# Reshaping a nanobody against an acyl carrier protein

The starting design is a 113-residue nanobody, modelled against an acyl carrier protein from Micromonosporaceae.

The target's sequence: MSTDLQTMVRDRIAQVLTDVTPAELDMSADLADQYGLTSLNKVLLVMSVCDESGVDVAHFTEQDVAAVRSGDDLVTALTAHQGAVA

The starting nanobody: QVQLQESGGGLVQPGGSLRLSCAASGTIASIELMGWYRQAPGKERELVASIWSSGTADYAESVEGRFTISRDNVKNTLYLQMNSLKPEDTAMYYCRDLSGSSWGQGTQVTVSS

This is the structural model for those sequences.
């Protein structure tokens, strides 16, 4: 829920996309439509951000992943799941 | 929590096929997302295929149409059918419960004429 989470998500998206820098990335844009994010790369992205943030990937259902369309959506989803500790 | 053991690798000619198996020490039915990674010499591990508990599969562009991931919840085994193999598919292949952090020893696939 910090600016570090938003920065981390931005960095991981840019790493997966390879053709956009973190600074150029529009966090509100539909990643598939705007940047060509594939279904596998979305899975990869979710796993990467979960690993970095400490969120257990097992909490993400197939439907949760499908609902993530933008970088902002991913930040929101991670924030919602971070409260599951204890 | 389950332990995973890969097998089925080997030496194969270009254009050949292999079927990798990943035997689990327990039930995989409750594992939401599983997948196969590979690591070629001098490269980082890359995810090549994933499969949800529903059976929905996703593939890397480099293997789309040639590899098929599947899971058998009765036998508690994850499979990777690899067809039309190319030299660039040469790598150590690892299966993983994508919600876990453990990696197995892997199974070597070598594609060479």
């Amino acid at each position: 829920m910090s600016t570090d989470l938003q920065t981390m998500v931005r960095d991981r998206i840019a790493q997966v996309l390879t053709d956009v820098t973190p600074a150029e990335l529009d966090m509100s844009a539909d990643l598939a439509d705007q940047y060509g994010l594939t279904s596998l790369n979305k899975v990869l992205l979710v796993m990467s951000v979960c690993d970095e943030s400490g969120v257990d990937v097992a909490h993400f259902t197939e439907q949760d992943v499908a609902a993530v369309r933008s970088g902002d959506d991913l930040v929101t989803a991670l924030t919602a799941h971070q409260g599951a500790v204890a | 929590q389950v332990q995973l053991q890969e097998s089925g690798g080997g030496l194969v000619q270009p254009g050949g096929s292999l079927r990798l198996s990943c035997a689990a020490s327990g039930t995989i039915a409750s594992i939401e997302l599983m997948g196969w990674y590979r690591q070629a010499p001098g490269k980082e591990r890359e995810l090549v295929a994933s499969i949800w508990s529903s059976g929905t599969a996703d593939y890397a562009e480099s293997v789309e149409g040639r590899f098929t991931i599947s899971r058998d919840n009765v036998k508690n085994t994850l499979y990777l059918q690899m067809n039309s193999l190319k030299p660039e598919d040469t790598a150590m292949y690892y299966c993983r419960d994508l919600s876990g952090s453990s990696w197995g020893q892997g199974t070597q696939v070598t594609v060479s004429s």

Numbering runs sequentially along each chain, with no antibody scheme. Nothing here is measured in a lab: the structures are predicted, and every outcome is computed from them.

The nanobody sits on a largely helical surface. Its framework residue Leu47 lies against the target's Leu40 and Leu44. In CDR2, Asp58 rests on the target's Ser39 and Leu40, Trp52 covers Thr61, Glu62 and Val65, and Ser54 and Thr56 hydrogen-bond to Glu62. CDR1's Glu32 touches the target's Thr61 and hydrogen-bonds to the Glu62 backbone. From CDR3, Leu98 meets the target's Met47, while Ser99 meets Val57 and Ala58.

Each round mutates the template, meaning the best design so far, and is compared with it.

## Round 1: E32R and S99T

Within the binder, E32R and S99T together leave predicted affinity about the same. Arg32 keeps the contact with the target's Thr61 but hydrogen-bonds to the backbone of Ala58 and Phe60 instead of Glu62. Thr99 holds the target's Ala58 and loses Val57. The contacts shift without a net gain, so the template stays.

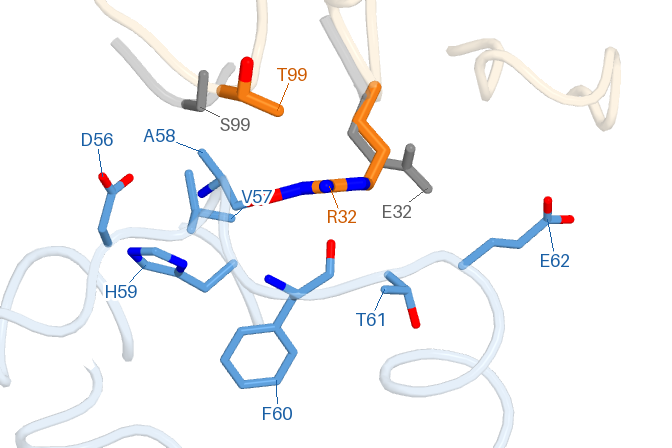
E32R and S99T beside target residues Asp56 to Glu62, with old side chains in gray, new ones in orange and the target's residues in blue. The close-ups each come from a single predicted structure, whose polar contacts are dashed; some don't hold up in repeat predictions, and the text doesn't count them.

## Round 2: S99T

With S99T alone, predicted affinity is maintained. The binder's threonine again touches the target's Ala58 but not Val57, so serine's contact with Val57 seems to matter little. This also suggests that E32R was roughly neutral in round 1. Ser99 remains.

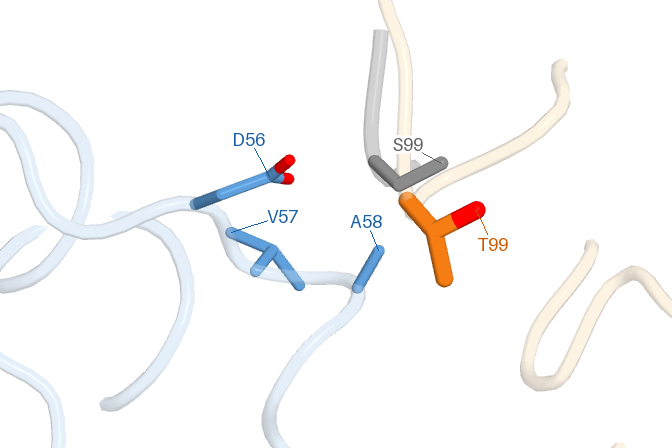
S99T next to the target's Asp56, Val57 and Ala58.

## Round 3: D58F and L98Y

The binder bearing D58F and L98Y is predicted to stick far worse than the template. Asp58 lay on the target's Ser39 and Leu40, and Leu98 on Met47, but with aromatic rings at both positions the model cannot place the binder reliably. Either ring may be too bulky, and the pair is dropped.

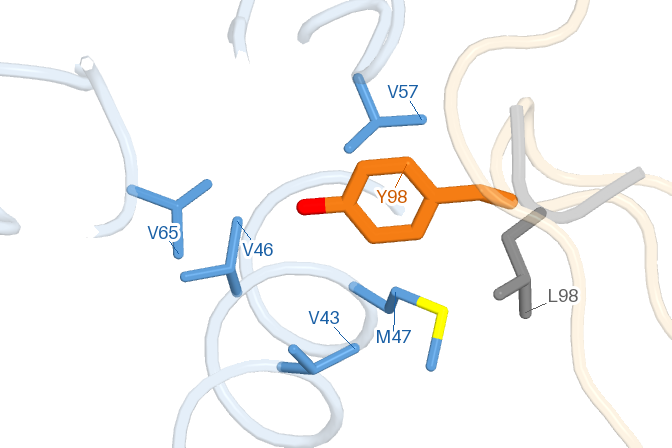
L98Y among the target's Val43, Val46, Met47, Val57 and Val65.

## Round 4: E32K and D58V

E32K with D58V probably impairs binding, according to the model. Val58 covers the target's Ser39 and Leu40, as aspartate did. Lys32 gives up Thr61 and Glu62 to rest on the target's Ala58 and hydrogen-bond to its backbone. These contacts don't reveal which mutation costs more, and neither is kept.

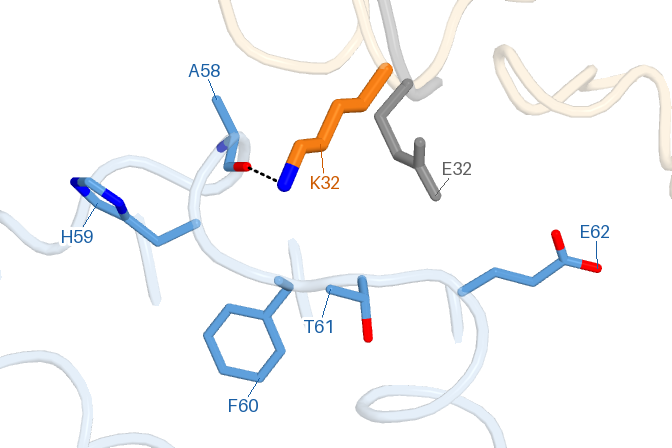
E32K alongside target residues Ala58 to Glu62.

## Round 5: L98D

Against the target, the L98D variant is predicted to perform worse than the template. Asp98 leaves the target's Met47 for Val57 and Ala58, and the binder's Ser99 loses Ala58. The binder's Leu33 picks up the target's Val43, but that does not compensate. A charged carboxylate is likely a poor substitute for leucine on this nonpolar patch, so Leu98 stays.

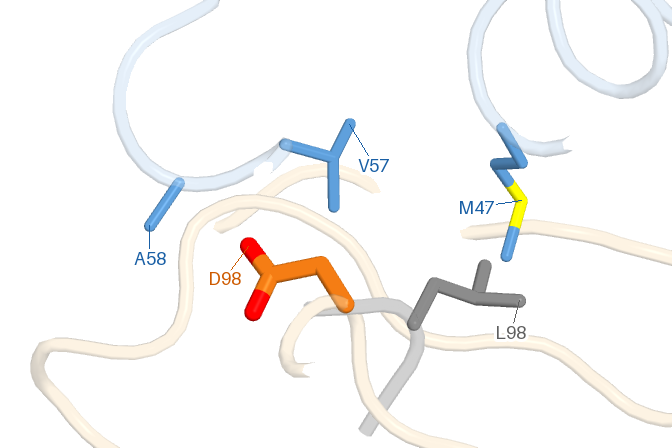
L98D with the target's Met47, Val57 and Ala58.

## Round 6: S54D and D58G

The variant with S54D and D58G appears to have far lower predicted affinity than the template, and no dependable pose emerges. Ser54 hydrogen-bonded to the target's Glu62, which an aspartate could repel. Glycine removes the side chain that lay on the target's Ser39 and Leu40. Either could explain the loss, and both are discarded.

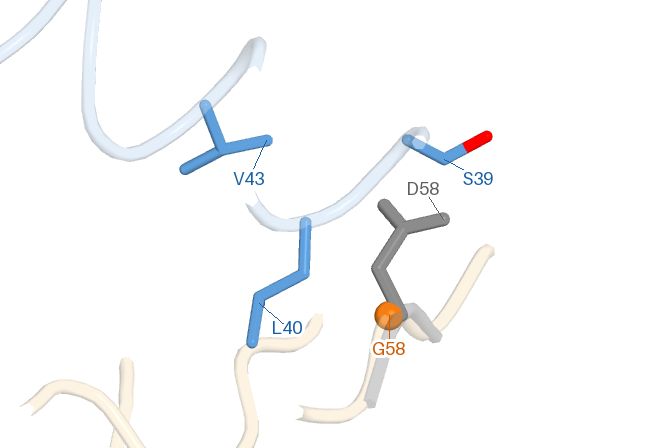
D58G near the target's Ser39, Leu40 and Val43, with the variant laid onto the earlier design's pose.

## Round 7: D58P

The D58P change does not appreciably alter the binder's predicted affinity. Proline sits on the target's Ser39 and Leu40 just as aspartate did. A compact, uncharged ring serves equally well, which suggests that the negative charge is dispensable. With no gain, the template is unchanged.

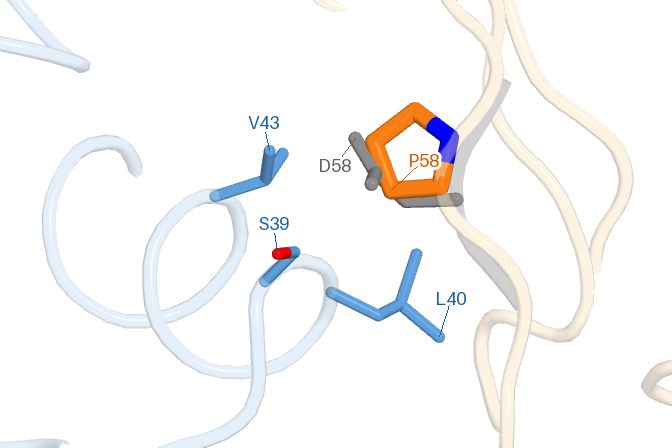
D58P beside the target's Ser39, Leu40 and Val43.

## Round 8: D58L and L98M

With D58L and L98M, predicted affinity improves. The partners stay the same: Leu58 lies on the target's Ser39 and Leu40, and Met98 on Met47. Leucine plausibly suits the target's own leucine better than a carboxylate does, while flexible methionine may settle more comfortably against Met47. The credit belongs to the pair, and both enter the template.

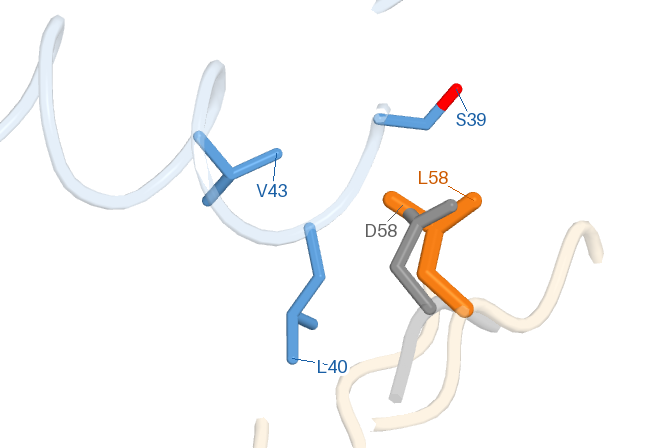
D58L against the target's Ser39, Leu40 and Val43.

## Round 9: W52K

The binder bearing W52K is expected to stick far worse than the new template. Trp52 spread across the target's Thr61, Glu62 and Val65, and with lysine the model finds no convincing way to dock. Lysine could in principle pair with Glu62, but its thin, charged chain apparently cannot replace a broad ring. Trp52 stays.

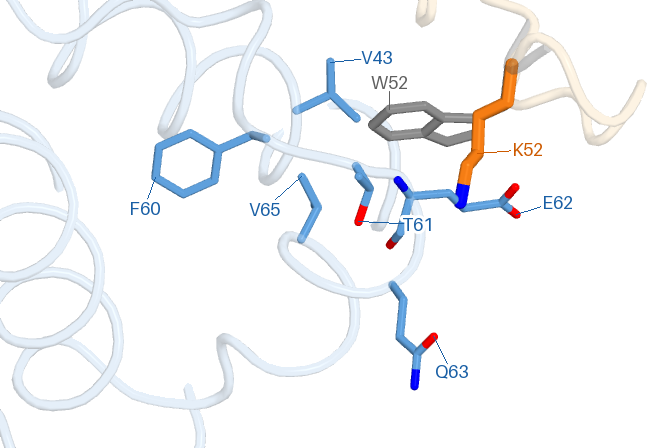
W52K near the target's Thr61, Glu62 and Val65, with the variant superimposed on the earlier design's pose.

## Round 10: W52Y

W52Y probably makes little difference to binding in the model. Tyr52 still lies against the target's Glu62, although it loses Thr61 and Val65. Taken with the lysine result, this suggests that an aromatic face matters more here than tryptophan's full reach. The template keeps its tryptophan.

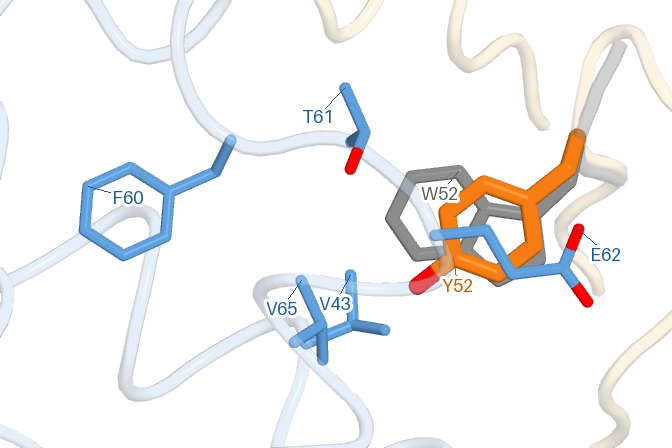
W52Y with the target's Thr61, Glu62 and Val65.

## Round 11: T56G and M98L

Against the target, the variant with T56G and M98L fares far worse than the template in the prediction. Gly56 loses threonine's hydrogen bond and only grazes the target's Glu62, while Leu98 still meets Met47. The missing bond is the visible suspect, but glycine may also loosen CDR2, and undoing L98M could contribute. Neither mutation is carried forward.

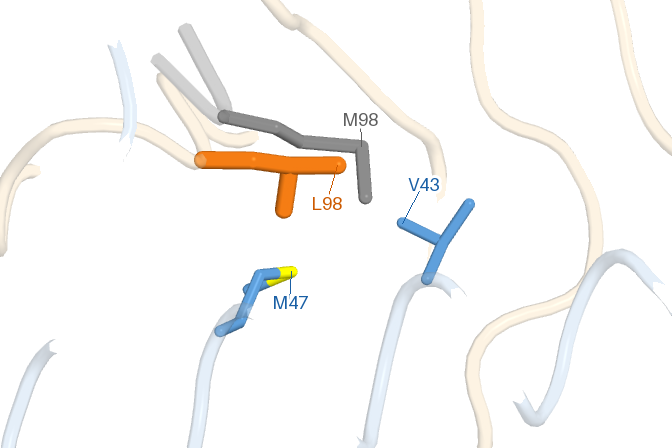
M98L next to the target's Val43 and Met47.

## Round 12: S54R

The S54R variant's computed affinity appears lower than the template's. Ser54 hydrogen-bonded to the target's Glu62, whereas Arg54 hardly reaches it despite the opposite charge. A short hydroxyl side chain seems to fit the spacing better than a long cationic one, so Ser54 is retained.

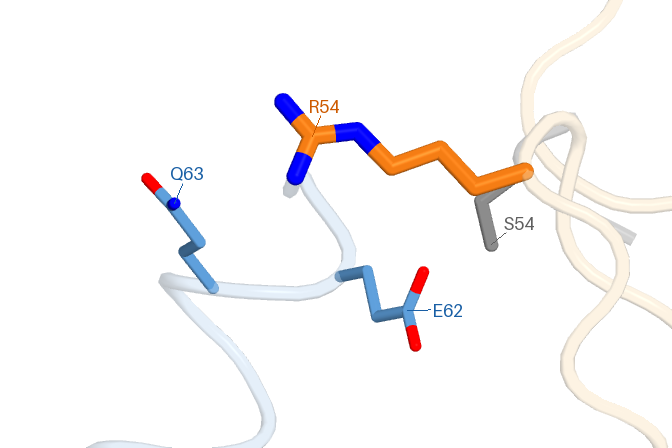
S54R near the target's Glu62 and Gln63.

## Round 13: R96W

In the binder's CDR3, R96W decreases predicted affinity. Arg96 only brushed the target's Met47, and Trp96 now presses against it. The binder's Met98 moves off Met47 onto Val57 and Phe60, its Ser99 loses Ala58, and its Leu33 gains Val43. The large ring seems to win its contact by displacing a useful neighbor, and it is not kept.

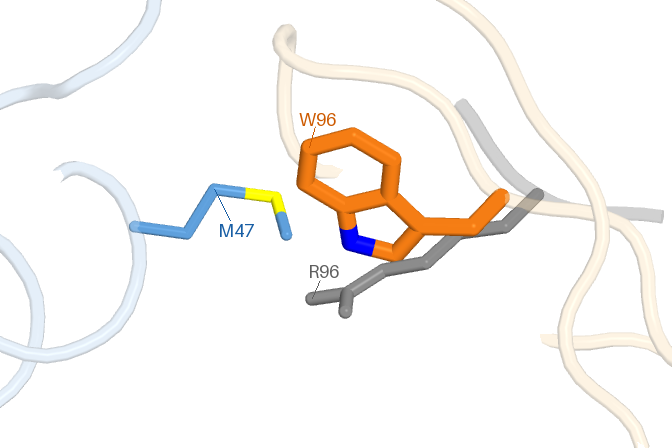
R96W beside the target's Met47.

## Round 14: S99F

With S99F, predicted affinity goes up. In the current template, Ser99 touches only the target's Ala58, but Phe99 spans Met47, Val57 and Ala58. The ring likely covers nonpolar surface that serine and threonine are too small to reach. S99F joins the template.

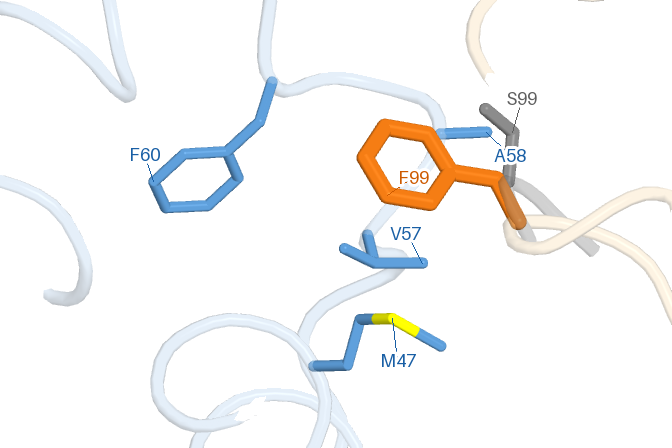
S99F among the target's Met47, Val57, Ala58 and Phe60.

## Round 15: L58W

The binder bearing L58W is predicted to stick far worse than the template. Leu58 rested on the target's Ser39 and Leu40, and with tryptophan the pose becomes uncertain. Since aspartate, proline and leucine all fit, the likely problem is size, which would also be consistent with the phenylalanine in round 3. Leu58 stays.

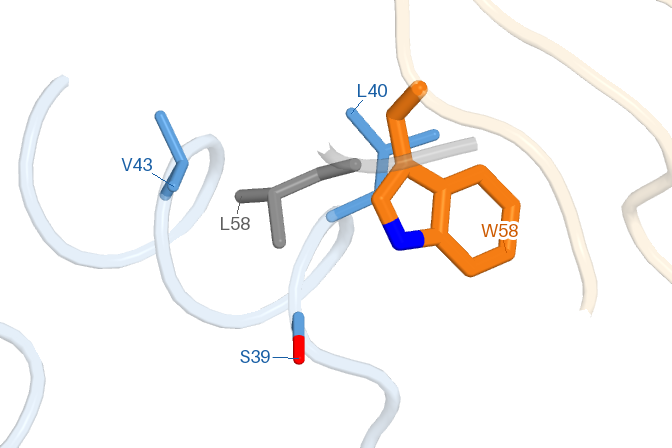
L58W by the target's Ser39, Leu40 and Val43.

## Round 16: E32K

E32K on its own probably improves binding, the model predicts. In this template, Glu32 only skims the target's Phe60, Thr61 and Glu62. Lys32 hydrogen-bonds to the backbone of Ala58 and Phe60, and the binder's Leu33 gains contact with Val43. Lysine can donate to backbone carbonyls, which glutamate cannot, so E32K enters the template on plausible chemistry.

Context seems to matter, though. Arginine bonded to the same backbone in round 1 without benefit, and lysine was part of a losing pair in round 4. Both had other residues at positions 58, 98 and 99.

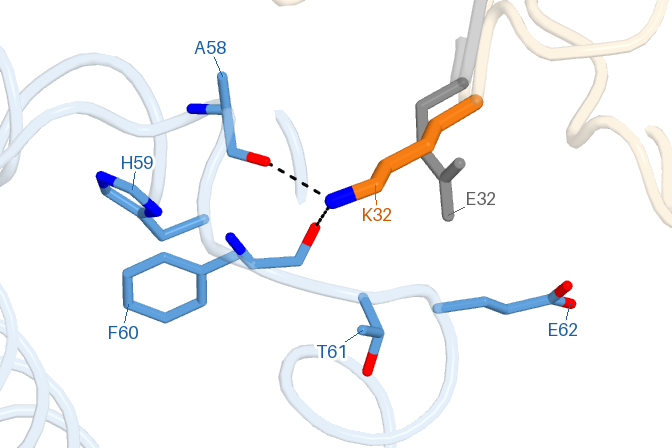
E32K along the target's Ala58, His59, Phe60, Thr61 and Glu62.

## Round 17: T56R and A57G

Against the target, the variant with T56R and A57G is predicted to perform on par with the template. Arg56 replaces threonine's hydrogen bond to the target's Glu62 with a salt bridge. Binder position 57 has no lasting contact as either alanine or glycine. The template stays as it is.

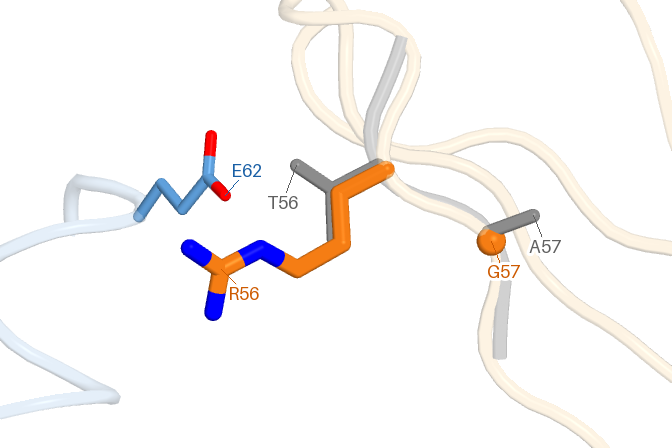
T56R and A57G near the target's Glu62.

## Round 18: T56R

With T56R alone, predicted affinity seems the same as the template's. The salt bridge to the target's Glu62 forms again, so A57G was apparently not masking a gain. The cost of ordering and desolvating a long, charged side chain may offset the attraction. Thr56 remains.

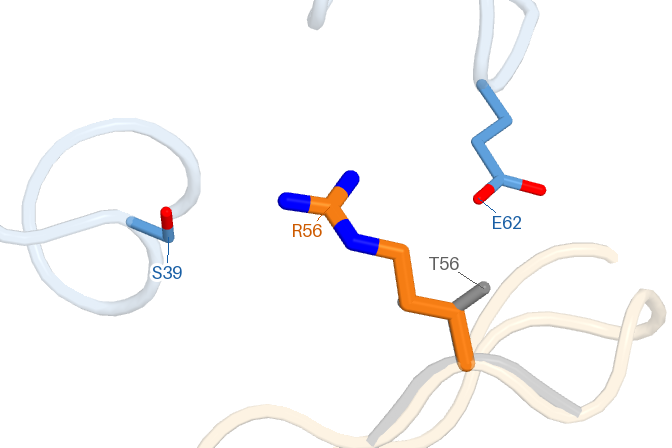
T56R with the target's Ser39 and Glu62.

## The final design

The best design overall is the template from round 16, carrying E32K, D58L, L98M and S99F. It is predicted to bind far better than the start, and the model is confident in its interface.

Its sequence: QVQLQESGGGLVQPGGSLRLSCAASGTIASIKLMGWYRQAPGKERELVASIWSSGTALYAESVEGRFTISRDNVKNTLYLQMNSLKPEDTAMYYCRDMFGSSWGQGTQVTVSS

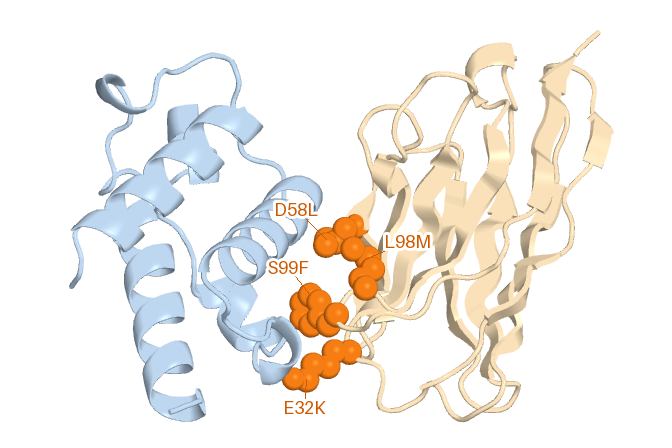
The whole final complex, with the target in pale blue, the binder in pale orange and the side chains that differ from the start as orange spheres.

## What this target wants from a binder

The predictions favor nonpolar cover for the target's Met47, Val57, Ala58 and Phe60. The binder's Phe99 reaches across this patch, with Met98 beside it on Met47. Aspartate at binder position 98 and tryptophan at 96 are both disfavored.

Over the target's Ser39 and Leu40, they favor a modest side chain at binder position 58. Leucine does best, though its gain came together with Met98, and large aromatics look best avoided. The binder's Leu47 on Leu40 and Leu44, and its Leu33 on Val43, extend the nonpolar contact, but neither was varied.

Around the target's Glu62, they favor an aromatic ring at binder position 52, a small hydrogen-bond donor at 54, and threonine or arginine at 56. Positive charge alone is not rewarded: lysine at 52 and arginine at 54 both lower predicted affinity. The charge that helps is the binder's Lys32, which in the final design reaches the target's backbone at Ala58 and Phe60.